Side-chain edits in a minibinder against a glyoxalase-related protein

A loop phenylalanine, set among valines, serines and arginines, was the most distinctive residue of the site on the target, a glyoxalase-related protein domain-containing protein from Rhodobacterales. The site continued onto strands bearing further arginines. All structures and binding effects described here were computed, and none was measured.

Target sequence: MTENLPTIAQAKAMAREWRAARQQAGESLRHGAALEHVARQLGFRDWNLCAAMLSQAEAQRYQPGQVVRGRYLSQPFSARVLRATAVEGRVGWVRLELDLEVPVDVVTSQRFSSFRRRVNGVIGPEGFSREQTSDGQPHLVIDP

Starting binder, with 65 residues in two helices joined by a loop: MSEEQERRLEEAFRRVKRGNERRYEEYERRLEEMGGEAYAAYSRALQRLERAFIRQMRRIAAALQ

The predicted pose of the binder on its target:
Amino acid sequence: MTENLPTIAQAKAMAREWRAARQQAGESLRHGAALEHVARQLGFRDWNLCAAMLSQAEAQRYQPGQVVRGRYLSQPFSARVLRATAVEGRVGWVRLELDLEVPVDVVTSQRFSSFRRRVNGVIGPEGFSREQTSDGQPHLVIDP
Amino acid sequence: MSEEQERRLEEAFRRVKRGNERRYEEYERRLEEMGGEAYAAYSRALQRLERAFIRQMRRIAAALQ
Repeated sequence: MTENLPTIAQAKAMAREWRAARQQAGESLRHGAALEHVARQLGFRDWNLCAAMLSQAEAQRYQPGQVVRGRYLSQPFSARVLRATAVEGRVGWVRLELDLEVPVDVVTSQRFSSFRRRVNGVIGPEGFSREQTSDGQPHLVIDP
Repeated sequence: MSEEQERRLEEAFRRVKRGNERRYEEYERRLEEMGGEAYAAYSRALQRLERAFIRQMRRIAAALQ
């Protein structure tokens, strides 16, 4: 039977909720203490280990050979995951290497085009890159 | 914009595109052979190159419209 571990974002939310409840009861708690509490509740020795393990599990959501859909530079794509790895020091973030089914034109000009069949990017827990186009859209989006 | 200015922008566009495509292909080849921290470093470098290239090319393309 598969255990349902939370995402990093969910674990942090659990910590915030627990801290808020304790503060309403009159305790003064630091955010770090709440994270350590949640880590131990989930069965880990401390938050650093907990975060590393949850990040690794999130990276394993994407497996080599898996097909994903999304947008690159606001253009829709379907792609095969070639590699998915956790990002050092960025809990919940995944580095993806994608092989696009149909190449994407990254210039989108009337006169010129430049196509990419491979896309490399880093996405957060919600499936968005941090990098954005000038109109505020993430460079890379992976659909749920 | 003058005809000469337009020609210069088109030439700049093609030059940047050719150089970037060669460099991008080289990085992709190297990525296939890498793992661990080396892979992460090359992936970050490739992402930086791609962002700079896209920004530059889209600016040039917009100036030509």

Each edit was made in the parent sequence, meaning the best design up to that point, and compared with it. Residues belong to the binder unless identified as the target's.

(1) Y39T, in helix 2, sharply reduced predicted binding. The tyrosine had rested against target R83 and R95 and hydrogen-bonded to target E97. With threonine the binder could not be placed reliably, suggesting that a short side chain could not span these strand residues.

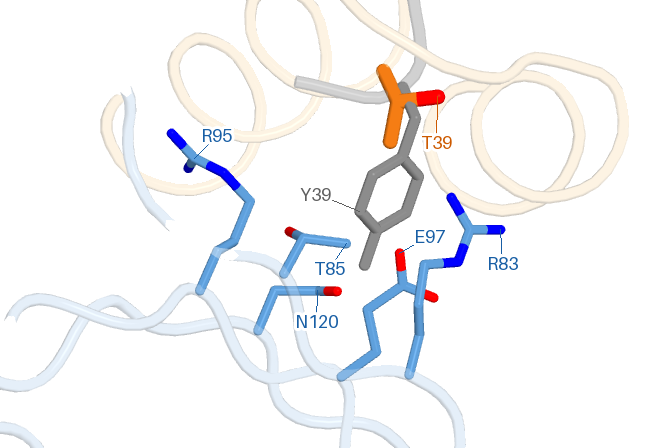
Y39T is shown with the old side chain in gray, the new one in orange and target residues, including R83, R95 and E97, in blue. Throughout, dashed lines are the polar contacts of just the one model drawn; the text counts only contacts that most of the models share.

(2) E50Y, in helix 2, brought a large predicted loss. The glutamate had formed a salt bridge with target R116 and a hydrogen bond with target Y72. The variant had no dependable binding pose, perhaps because tyrosine lacked the charge to pair with the arginine.

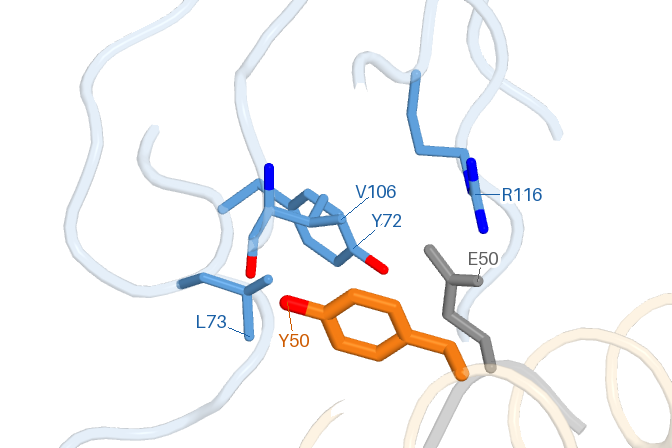
E50Y is laid onto the earlier pose, beside target Y72 and R116.

(3) With S43P, computed binding went down steeply. The serine had hydrogen-bonded to target R95, whereas the variant's placement was uncertain. Proline has neither a hydroxyl nor a backbone NH, so it may have distorted helix 2 as well as removing that bond.

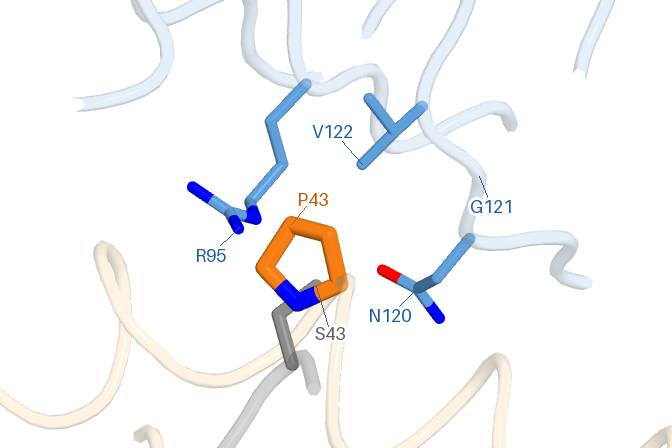
S43P is overlaid on the earlier pose, near target R95 and N120.

(4) Y39Q ranked far lower than the parent sequence, and no trustworthy complex emerged. Glutamine can donate hydrogen bonds but has no aromatic face, which suggested that the tyrosine ring lying against target R83 and R95 mattered.

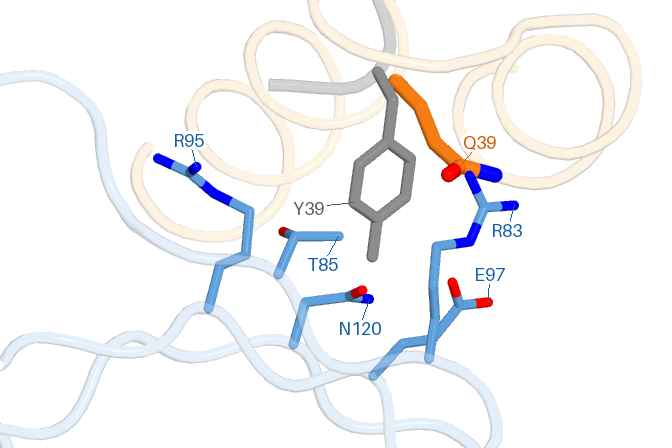
Y39Q is superimposed on the earlier pose, with target R83, R95 and E97.

(5) Predicted affinity rose with R44D, in helix 2. The arginine had put a positive charge close to target R95, and aspartate formed a salt bridge with that same residue. Turning repulsion into attraction was the likely cause, and R44D was carried forward.

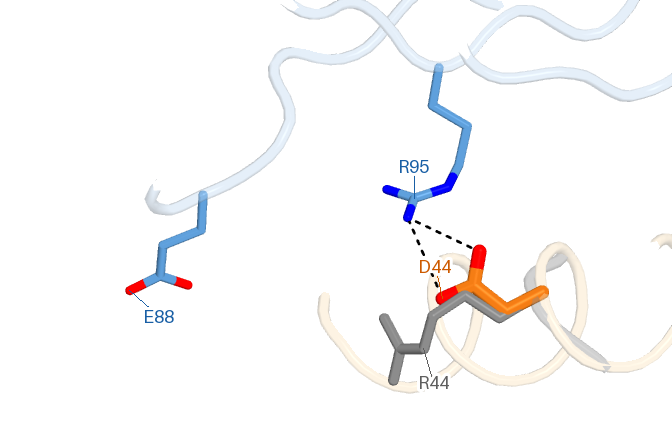
R44D is shown with target E88 and R95.

(6) E10D, in helix 1, left predicted binding essentially unchanged. The shorter acid kept both the salt bridge to target R111 and the contact with target F112, so either length appeared to serve. The parent sequence retained E10.

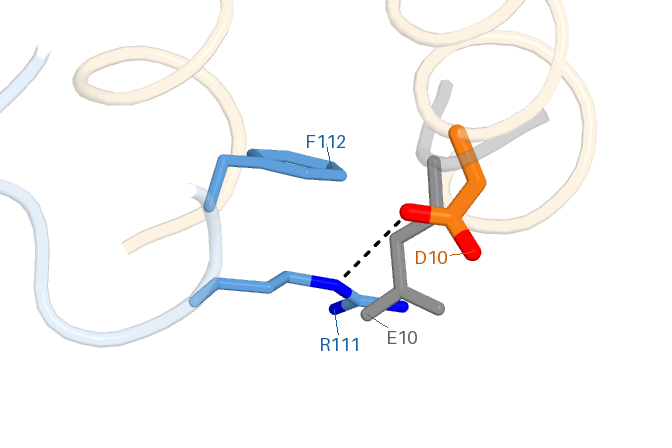
E10D is shown beside target R111 and F112.

(7) Q47S, in helix 2, ranked about level with the parent sequence and was not adopted. Glutamine had lain against target N120 and G121, while serine only grazed the former. That packing apparently contributed little.

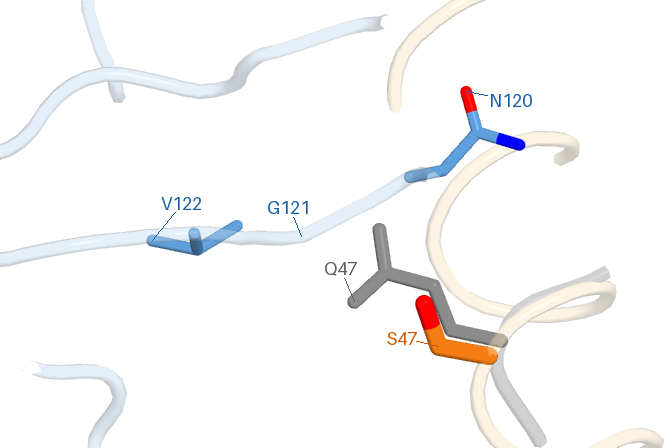
Q47S is shown near target N120, G121 and V122.

(8) G35W, in the connecting loop, caused a large predicted loss. The glycine had only brushed target R83, and the variant could not be positioned with confidence. So faint a contact did not explain the loss, but the turn may have needed glycine's small size or backbone freedom.

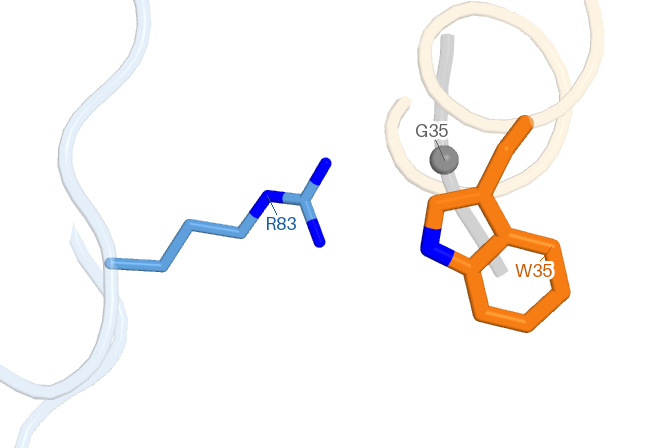
G35W is shown next to target R83.

(9) Computed binding went up with R14Y, in helix 1. The arginine had made no lasting contact with the target, whereas tyrosine settled against target F112. The added ring plausibly helped E10, F13 and L64 cover this hydrophobic side chain. R14Y joined R44D in the parent sequence.

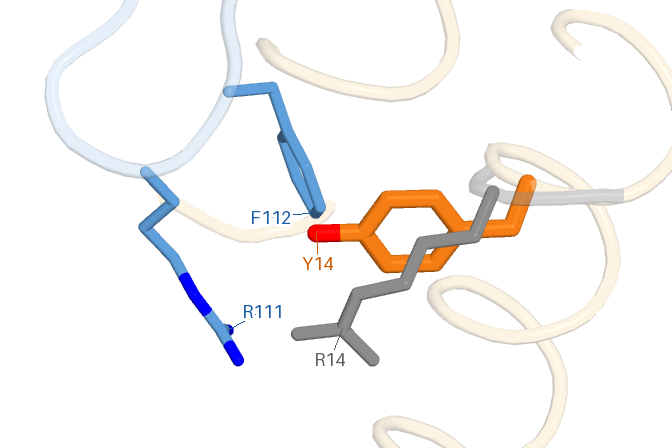
R14Y is shown with target R111 and F112.

(10) Y24Q, in helix 1, made little difference to predicted affinity. Tyrosine had leaned on target R116 and hydrogen-bonded to the backbone of target R118. Glutamine scarcely reached target R116, and M57 lost contact with target V107. The contacts did not explain why these losses were tolerated, and the parent sequence stayed as it was.

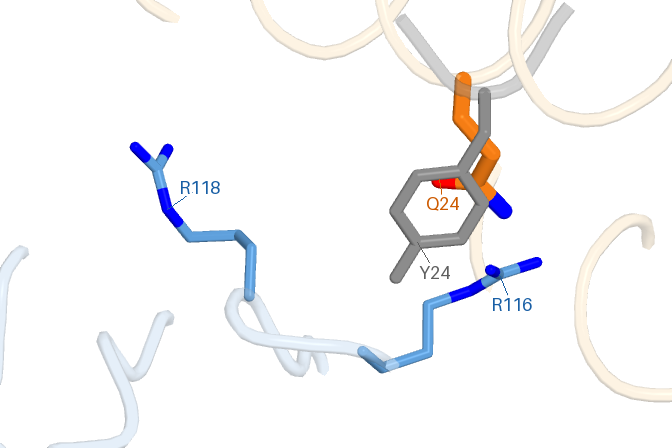
Y24Q is shown beside target R116 and R118.

(11) F53Y, in helix 2, improved predicted binding. The ring stayed against target S114 and R116, and its new hydroxyl hydrogen-bonded to that serine. Gaining a polar bond while preserving the ring's packing seemed to outweigh a lost contact between M57 and target V107. The edit was kept.

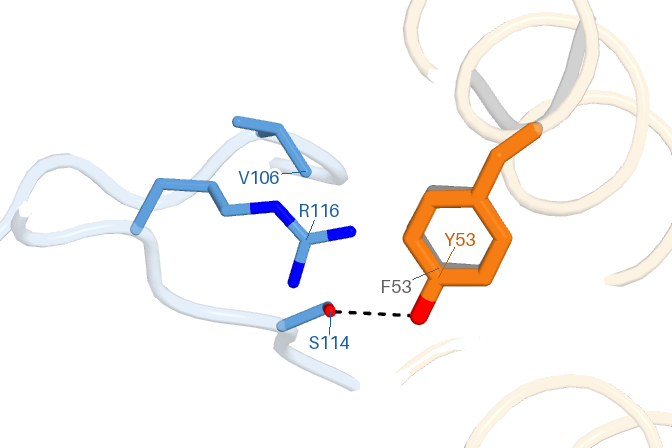
F53Y is shown with target V106, S114 and R116.

(12) Predicted affinity fell sharply with R58Y, in helix 2. Tyrosine preserved the contact with target V107 but lost the arginine's hydrogen bond to the backbone of target V106. Although M57 regained contact with target V107, packing apparently could not replace that bond.

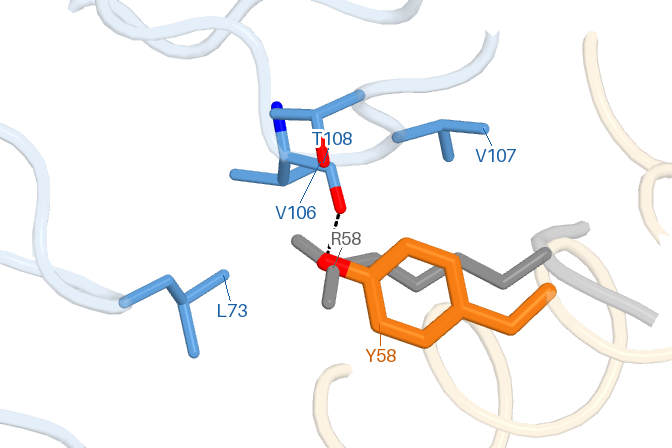
R58Y is shown near target V106, V107 and T108.

(13) E50G ranked far lower. Glycine gave up the salt bridge and packing with target R116, which also lost its hydrogen bond to N20 and its contact with Y53. Y24 switched its hydrogen bond from the backbone of target R118 to target R116. Together with E50Y, this suggested that the glutamate held the arginine in place for neighboring binder residues, though glycine may also have loosened the helix.

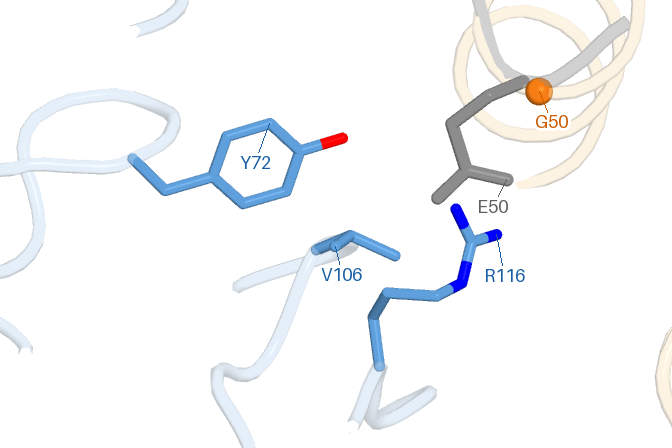
E50G is shown with target Y72, V106 and R116.

(14) F13I, in helix 1, reduced predicted binding. Phenylalanine had touched both target V107 and F112, but isoleucine reached only the latter. E10 and Y14 also came away from target F112, and R58 from target V107. New packing by M57 on both target residues and by I60 on target F112 did not compensate, so the F13 ring probably organized this cluster.

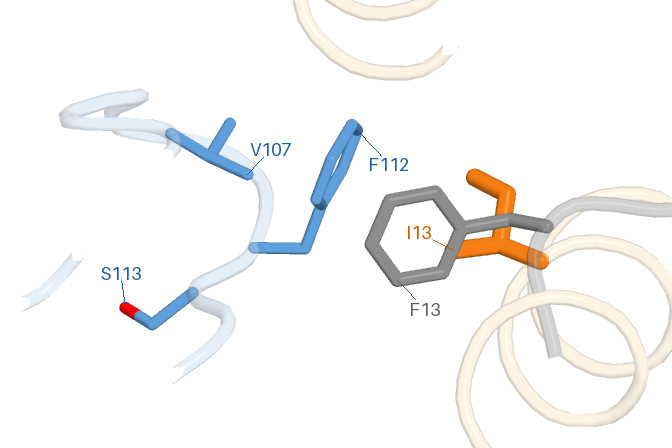
F13I is shown beside target V107, F112 and S113.

(15) With R58N, computed binding held roughly steady. Asparagine kept the contact with target V107 and hydrogen-bonded to the target backbone at V106 and T108. Set against R58Y, this implied that backbone bonding mattered more here than positive charge. R58 remained in the parent sequence.

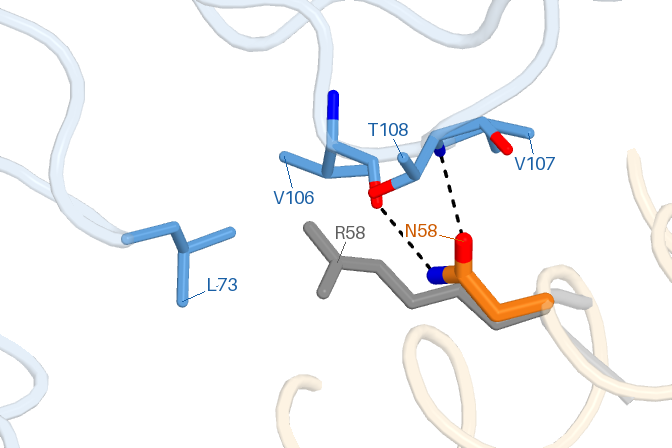
R58N is shown near target V106, V107 and T108.

(16) Y24Q, now made in a parent sequence containing F53Y, gave a predicted gain and was carried forward. The bond to the backbone of target R118 was again lost, but this time glutamine lay against target R116, and A61 gained contact with target F112. Only F53Y distinguished this trial from trial 10, so Y53, which touched the same arginine, may have allowed the glutamine to fit better.

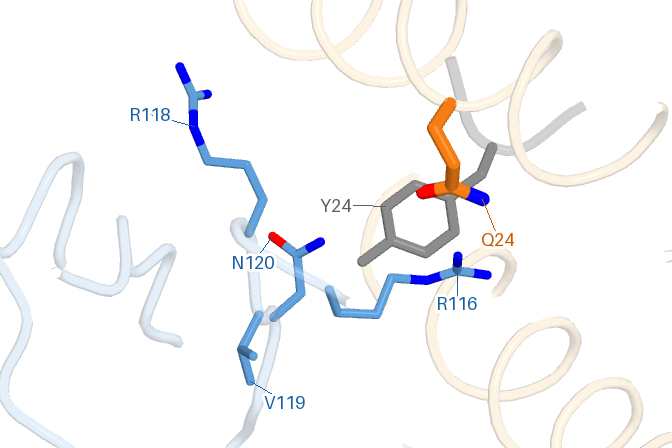
Y24Q is shown with target R116, R118, V119 and N120.

(17) E6Y, near the start of helix 1, produced no clear change in predicted binding and was not retained. In this parent sequence the glutamate only skimmed target R111. Tyrosine hydrogen-bonded to that arginine while L64 lost its backbone hydrogen bond to it, possibly an even trade.

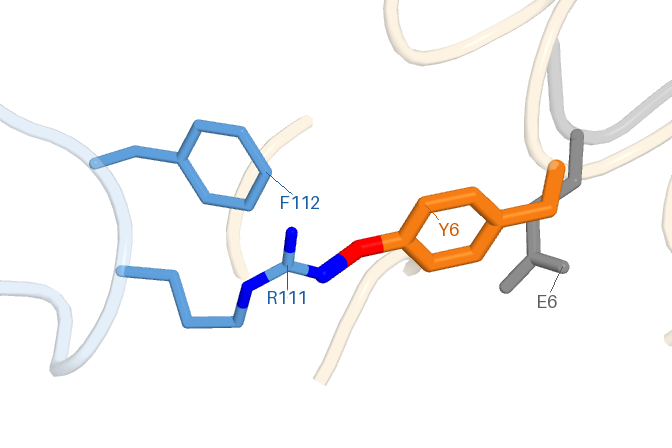
E6Y is shown beside target R111 and F112.

(18) Predicted affinity fell with Y39V. Valine still touched target R83 but lost the packing against target R95 and the hydrogen bond to target E97. A salt bridge gained between E32 and target R118 did not make up the difference. The drop was milder than for threonine or glutamine, albeit in a different parent sequence, and again suggested a need for tyrosine's ring and reach.

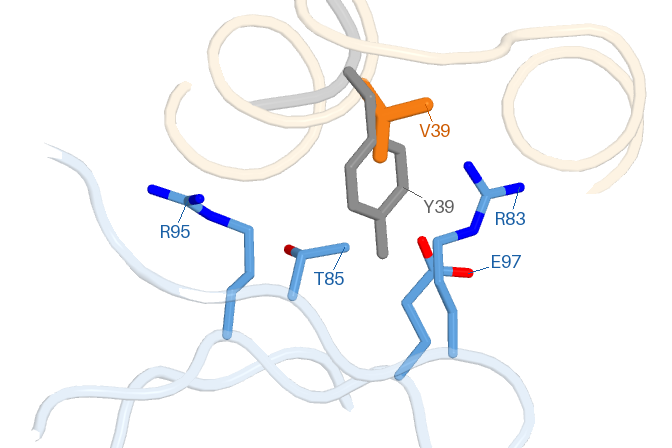
Y39V is shown with target R83, R95 and E97.

The best design carried R14Y/Y24Q/R44D/F53Y. It ranked far higher than the starting binder, and its interface was predicted with confidence.

Final sequence: MSEEQERRLEEAFYRVKRGNERRQEEYERRLEEMGGEAYAAYSDALQRLERAYIRQMRRIAAALQ

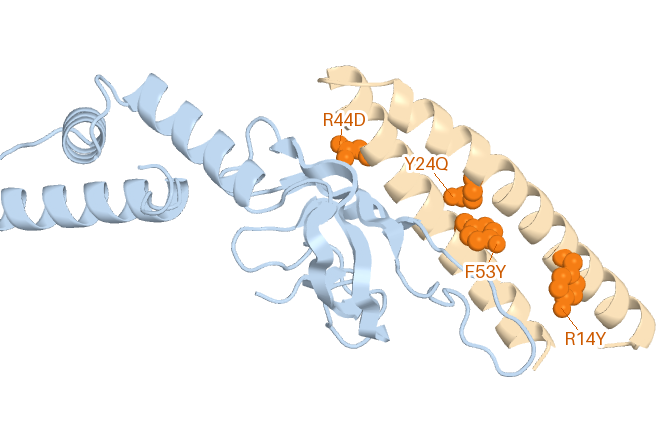
The final complex is shown with the target in pale blue, the binder in pale orange and the side chains that differ from the start as orange spheres.

Overall, the predictions favored a binder that met the target's arginines with acids and aromatic rings. On the strands, this meant tyrosine at position 39 against target R83, R95 and E97, and aspartate at 44 paired with target R95. Around target R116, it meant glutamate at 50 and tyrosine at 53, whose hydroxyl reached target S114. Glutamine at 24 helped only once that tyrosine was present. Along the target loop, the predictions favored aromatic residues at 13 and 14 around target F112, and a donor at 58, either arginine or asparagine, able to reach the backbone of target V106. Positions 6, 10 and 47 tolerated the edits tried. The predictions disfavored arginine at 44, smaller nonaromatic residues at 13 or 39, loss of the acid at 50, tyrosine at 58, proline at 43 and tryptophan in place of the loop glycine at 35.